The target is holo-[acyl-carrier-protein] synthase from Bacillota.

Target sequence: MVKGIGIDLIEINRVKEVFLRFPQKFVERIFTEAEQDYIFSHKNLYPYLAVRFAAKEAVMKSLGCGWGEIGFKEIEVIRNDSGKPGVRLSGRALQRAKNLKITEVLISLSHSRNYGIAQAVSQ

Starting nanobody (VHH), numbered sequentially along the chain: QVQLVESGGGLVQPGGSLRLSCAASGFTSDILSMGWYRQAPGKQRELVARFGRDLGAIYADSVKGRFTISGDNAKNTVYLQMNSLKPEDTAVYYCNALSIERGRRARLPAYWGQGTQVTVSS

The two are predicted to dock like this:
Amino acid sequence: MVKGIGIDLIEINRVKEVFLRFPQKFVERIFTEAEQDYIFSHKNLYPYLAVRFAAKEAVMKSLGCGWGEIGFKEIEVIRNDSGKPGVRLSGRALQRAKNLKITEVLISLSHSRNYGIAQAVSQ
Amino acid sequence: QVQLVESGGGLVQPGGSLRLSCAASGFTSDILSMGWYRQAPGKQRELVARFGRDLGAIYADSVKGRFTISGDNAKNTVYLQMNSLKPEDTAVYYCNALSIERGRRARLPAYWGQGTQVTVSS
Repeated sequence: MVKGIGIDLIEINRVKEVFLRFPQKFVERIFTEAEQDYIFSHKNLYPYLAVRFAAKEAVMKSLGCGWGEIGFKEIEVIRNDSGKPGVRLSGRALQRAKNLKITEVLISLSHSRNYGIAQAVSQ
Repeated sequence: QVQLVESGGGLVQPGGSLRLSCAASGFTSDILSMGWYRQAPGKQRELVARFGRDLGAIYADSVKGRFTISGDNAKNTVYLQMNSLKPEDTAVYYCNALSIERGRRARLPAYWGQGTQVTVSS
């Protein structure tokens, strides 16, 4: 039973501008070390950076909460055994999911030249 | 030894122009981005312009339309053309390079030049 849905559409260049102003502070605040390793393994890293940021927003929306309630790193975008994107929750994000009886959060990611999009389904 | 060497600073009258250069050497990892920051006395260091290999440039709002950043990938050099200079542009200008180090974990070390003084006054 679907308990929540979230979607986030983001301009890649807006995320790039935020990142490039203070790159270390941005990535250390938003992304886990594993996420950083994956993003920076790509030659054109900015779409992957942007869609992972959008994924965190989409998941937060699907849990019905805001960033004051949970941290960005508590929603980790991972690669499943199949190689597809997945989500791992920790900390307060995990507690929120447990309180809502959510057992799984599914995501789908895509990007074009200028935009990234992420959708999340909590169930 | 990683080195960033700035040049091109100096004293100029309002409305004048200067061109800053920054040459990078000694990098063993990929340079993701190069750019310019500035720090006026008593103020925090601020971004002026940044250039990356996969993008155009970004600029501080205060310099848009007046400053142009460009690069020469073959020489690991970044340039800042500063036109229509104002007294508010007076600062030490620092070259910055951001690289990616891939070992056990990815790192984003930043490197800084020694700075070059730009003074805009009558």

All structures and changes in binding described here are computational predictions, not laboratory measurements.

## Design 1: R53K/L98G

In the starting binder, R53 in CDR2 grazes target K43, and L98 in CDR3 packs against target P23. Editing them gives a poorer predicted binder, with no reliable placement on the target. Losing leucine's hydrophobic contact and loosening the loop with glycine may be responsible, though neither edit is tested alone.

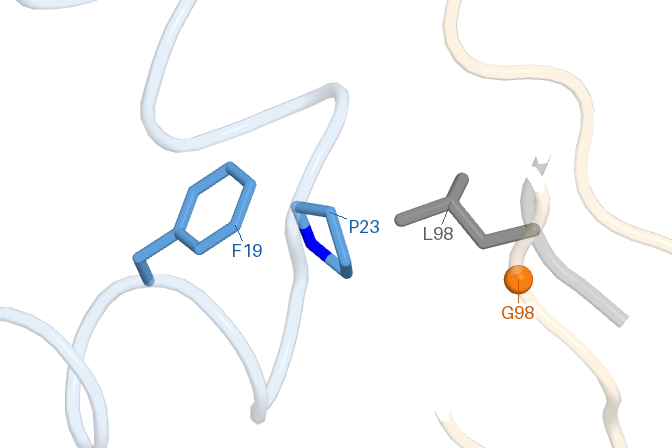
Close-up of L98G with target F19 and P23, showing the old side chain in gray, the new one in orange and target residues in blue. These views use one predicted model apiece and draw its polar contacts as dashes; the text follows the consensus of the predictions, so the two can differ.

## Design 2: R53K/D54K/R105I

Again from the start, R53 is edited along with D54, which lightly touches target K16, K43, N44 and Y46, and CDR3's R105, which forms a salt bridge with target E33. The modelled interaction gets weaker, and the pose is uncertain. Isoleucine cannot keep the salt bridge, and K54 puts positive charge near target lysines, so either could contribute.

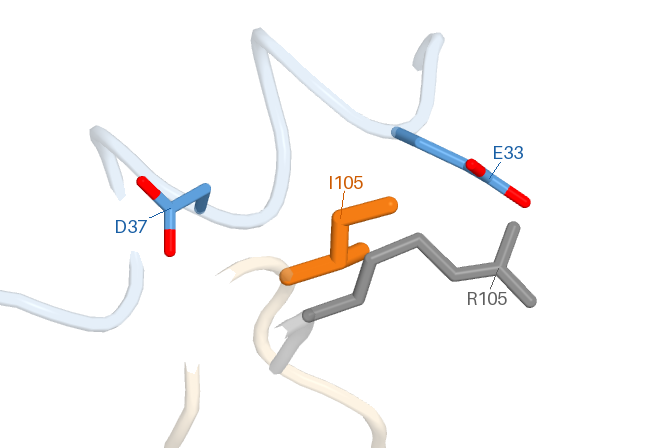
Close-up of R105I with target E33 and D37.

## Design 3: I58L/A110E

I58 in CDR2 rests against target E17 and L20, while A110 in CDR3 just reaches target Q24. The edited nanobody is a better predicted binder than the start. L58 now packs against target R21, E110 lies against target Q24, and binder R105 gains a salt bridge with target D37. Glutamate's longer reach may help, but the edits cannot be credited separately. Both are carried forward.

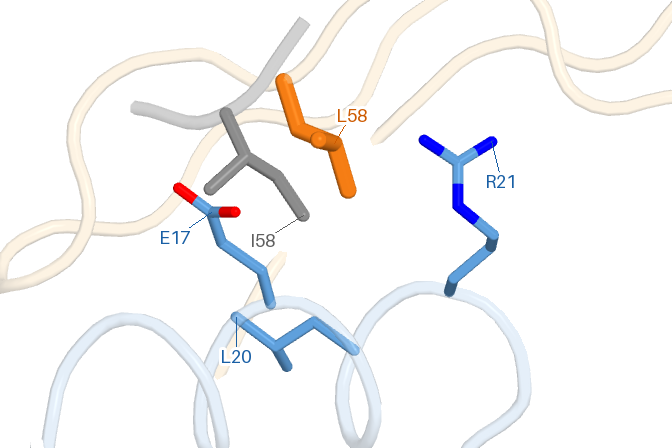
Close-up of I58L with target E17, L20 and R21.

## Design 4: R105Y

In the best design so far, R105 forms salt bridges with target E33 and D37. With tyrosine there, the modelled interaction gets much weaker, and no dependable pose emerges. This lone edit suggests that the acidic patch favors a long, positively charged side chain over a neutral ring.

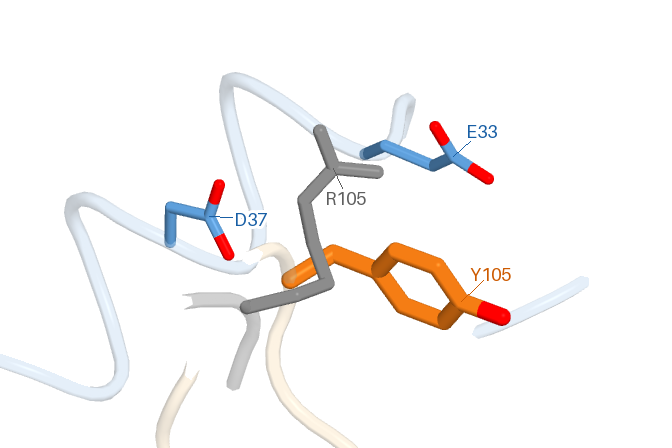
Close-up of R105Y with target E33 and D37.

## Design 5: L58W/R105Q

L58 packs against target R21, and R105 pairs with target E33 and D37. This combination is a poorer predicted binder than the best design so far. W58 still meets target R21, but Q105 only brushes target D37, and binder L32 loses contact with target L45. Glutamine's lack of charge is a likely cause, although the bulky tryptophan may contribute.

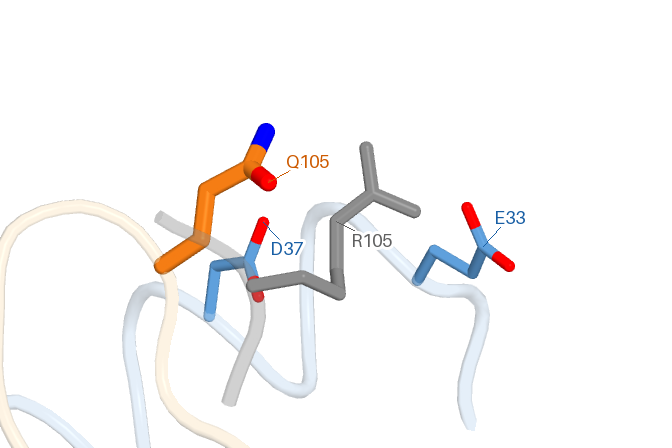
Close-up of R105Q with target E33 and D37.

## Design 6: R53N

R53 has no lasting contact with the target in the best design so far. Asparagine leaves the modelled interaction essentially unchanged and makes no lasting contact either. The position seems to contribute little, and the edit is not kept.

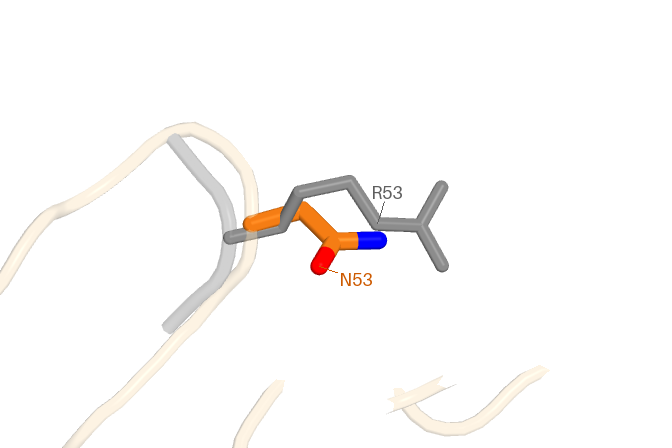
Close-up of R53N, with no target residue near enough to draw.

## Design 7: P109A

P109 in CDR3 makes only glancing contact with target Q24. Replacing it yields a much better predicted binder, and the edit is carried forward. A109 itself has no steady target contact. Its neighbor L108 gains target P23 and loses target V27, while binder R105 gives up its salt bridge with target D37. These contacts do not explain so large a gain, but removing proline's backbone constraint may let the loop settle more favorably.

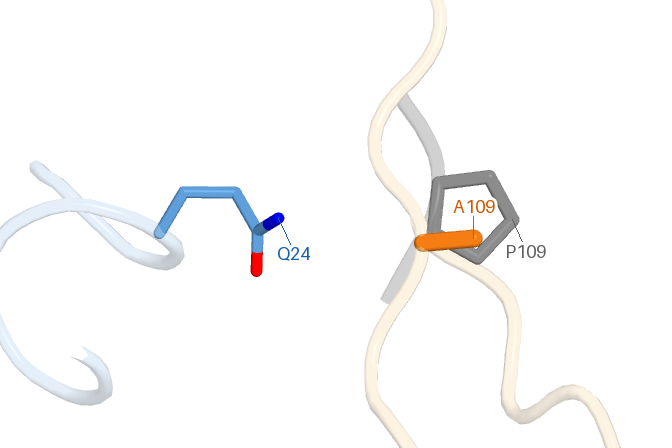
Close-up of P109A with target Q24.

## Design 8: G56S/A57T/A106N

G56 and A57 in CDR2 make no steady target contact. A106 in CDR3 packs against target F40 and hydrogen-bonds through its backbone to target D37. With these edits the modelled interaction gets stronger, and all are kept.

N106 retains alanine's contacts and adds hydrogen bonds to the side chain and backbone of target D37. S56 hydrogen-bonds to target K16, and binder D54 forms a salt bridge with the same lysine, while T57 stays out of contact. Binder L55 leaves target K16 and L20, and L108 regains target V27. The added polar pairings plausibly account for the gain, though no edit is isolated.

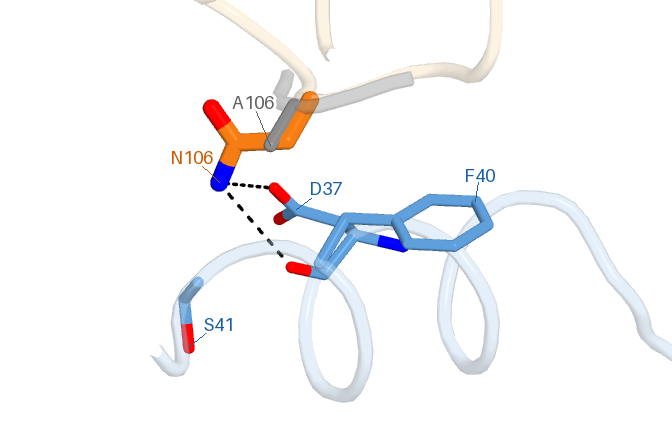
Close-up of A106N with target D37, F40 and S41.

## Design 9: D54M/L58D

D54 pairs with target K16, and L58 now rests against target E17. The result is a poorer predicted binder than the best design so far. M54 packs against target N44 instead, D58 has no steady contact, and binder S56 loses its bond to target K16. Framework residues Y37 and L47 also let go of target R21. Removing the lysine's charged partner and placing an acid near target E17 could both be costly.

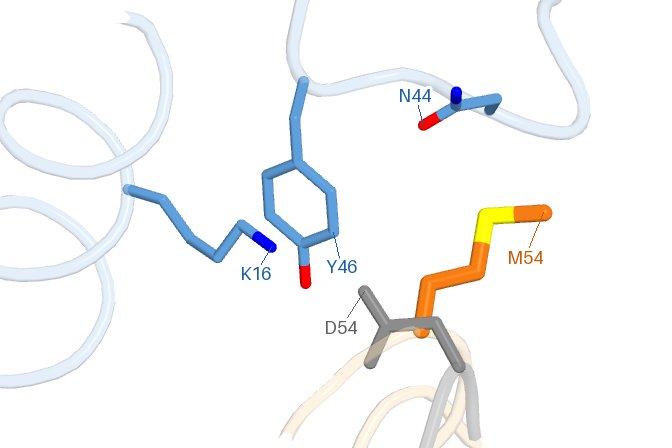
Close-up of D54M with target K16, N44 and Y46.

## Design 10: L32M/R50F/R105H

L32 in CDR1 packs against target F19 and L45. R50 in CDR2 lies against target L20 and hydrogen-bonds to its backbone, and R105 forms a salt bridge with target E33. Changing them together weakens the modelled interaction.

M32 keeps only target L45. F50 packs against target K16, L20 and Y46 without the hydrogen bond, and H105 bonds to target D37 but loses E33. The binder's framework shifts from target R21 to L20, and D54 loses its salt bridge. The new packing apparently cannot make up for the lost interactions.

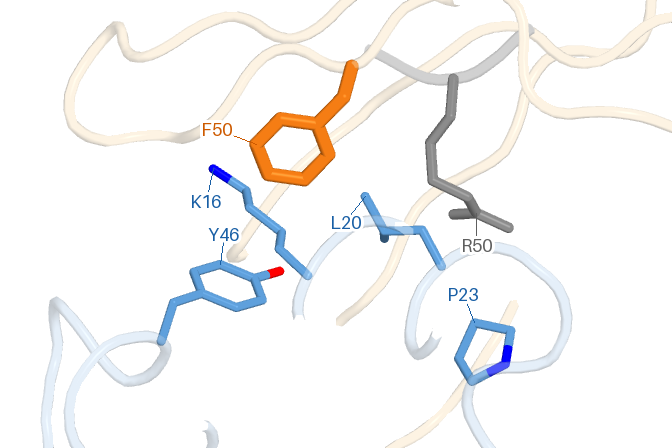
Close-up of R50F with target K16, L20, P23 and Y46.

## Design 11: L32K/R102M

L32 sits against target F19 and L45, and R102 in CDR3 hydrogen-bonds to the backbone of target F40. A poorer predicted binder results. K32 merely skims target K43, and M102 target F40, although binder E110 gains contact with target P23. Lysine probably suits the hydrophobic patch poorly, and methionine's side chain cannot donate a hydrogen bond.

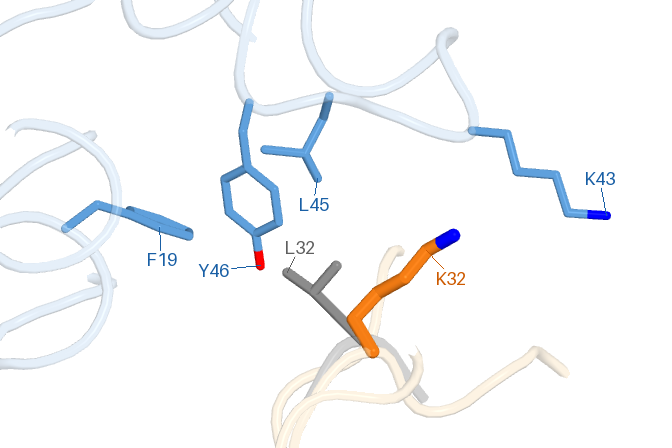
Close-up of L32K with target F19, K43, L45 and Y46.

## Design 12: S33V/R107F

S33 in CDR1 lightly touches target L20, as R107 in CDR3 does target F40. With the larger hydrophobic contact surfaces of valine and phenylalanine, the modelled interaction gets weaker. V33 remains marginal, while F107 packs against target Q36, D37 and F40. Binder R50 trades its bond to the target L20 backbone for a salt bridge with target E17, and binder Y37 and L47 lose target R21. The added packing may come at the price of shifting the binder.

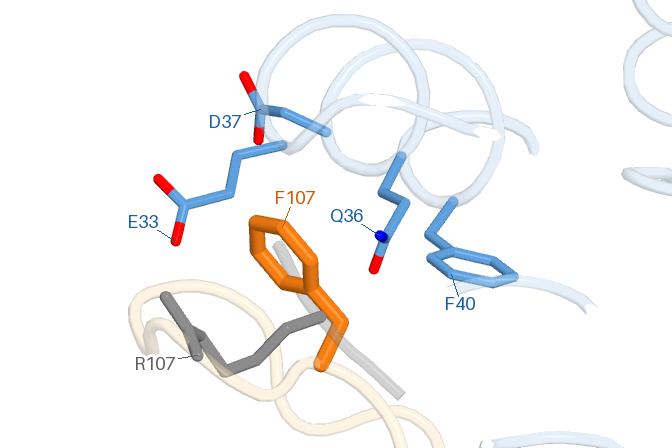
Close-up of R107F with target E33, Q36, D37 and F40.

## Design 13: R50E

R50 packs against target L20 and hydrogen-bonds to its backbone. Reversing the charge makes a poorer predicted binder. E50 keeps the packing but loses the bond, and new contacts elsewhere, including a salt bridge from binder R107 to target E33, do not compensate. The likely reason is that glutamate, like phenylalanine, cannot donate a hydrogen bond to a backbone carbonyl.

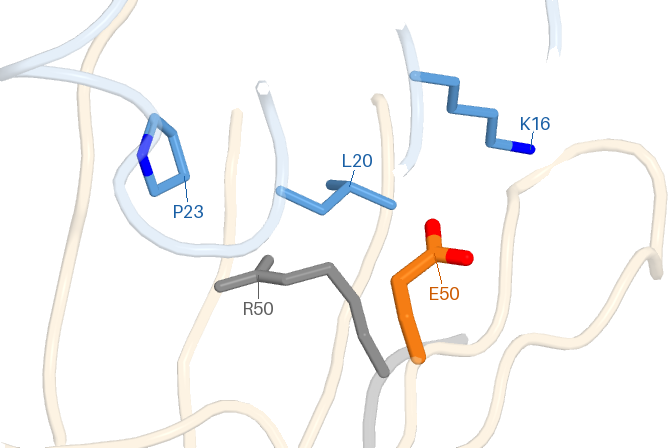
Close-up of R50E with target K16, L20 and P23.

## Design 14: Y59S

Y59 in CDR2 only grazes target R21. The serine version is about as good a predicted binder as the best design so far. S59 makes the same faint contact, so the ring seems dispensable, but the edit is not carried forward.

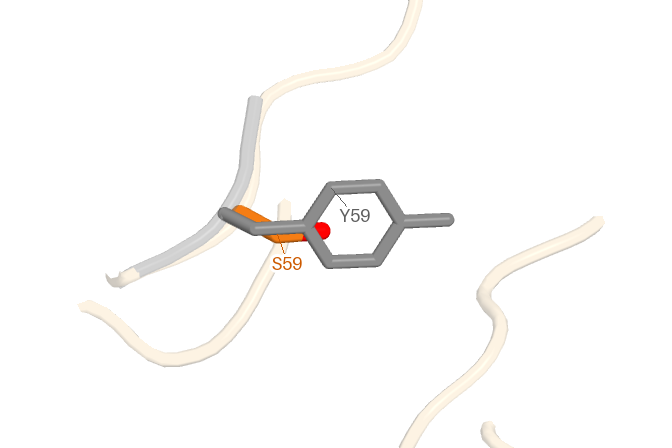
Close-up of Y59S, with no target residue near enough to draw.

## Design 15: L32K/R105Y

L32 packs against target F19 and L45, while R105 lies along target E33 and D37, forming a salt bridge with E33. The modelled interaction weakens when both are replaced. K32 hydrogen-bonds to the backbone of target K43 but leaves the hydrophobic patch, and Y105 touches only target D37. As with earlier edits at these positions, lost hydrophobic packing and charge pairing are plausible causes.

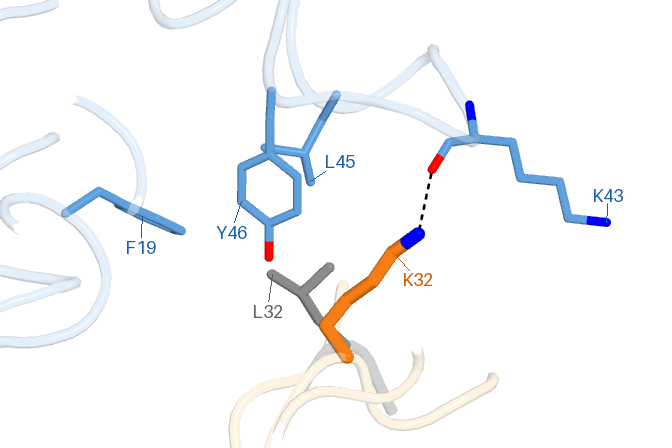
Close-up of L32K with target F19, K43, L45 and Y46.

## What the predictions favor

The best design overall is design 8, carrying G56S/A57T/I58L/A106N/P109A/A110E. It is a much better predicted binder than the start, with a confidently modelled interface.

Final sequence: QVQLVESGGGLVQPGGSLRLSCAASGFTSDILSMGWYRQAPGKQRELVARFGRDLSTLYADSVKGRFTISGDNAKNTVYLQMNSLKPEDTAVYYCNALSIERGRRNRLAEYWGQGTQVTVSS

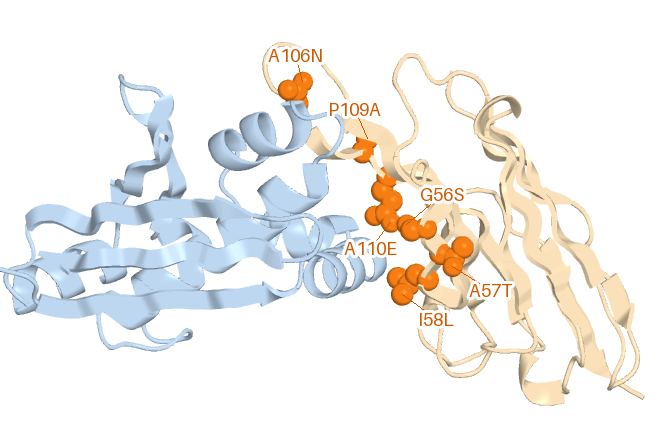
The whole final complex, with the target in pale blue, the binder in pale orange and side chains that differ from the start as orange spheres.

The predictions favor hydrophobic side chains against the target's nonpolar helical surface: binder L32 on F19 and L45, L98 on P23, I100 on F40, and L108 across F19, P23, Q24, V27 and F40. Of these, only positions 32 and 98 are edited, and never alone.

Around that surface, they favor matched polar partners. The clearest evidence is for arginine at binder position 105, facing target E33 and D37, and at 50, bonding to the target L20 backbone. The best design also pairs binder D54 and S56 with target K16, N106 with target D37, R102 with the target F40 backbone, and E110 with target Q24, while framework Y37 and L47 hold target R21.

Alanine is strongly preferred to proline at binder position 109, whereas 53 and 59 each tolerate a smaller polar residue. The predictions argue against removing the charge at 105 or the hydrogen-bond donor at 50, and more tentatively against lysine at 32 or extra bulk that disturbs existing contacts.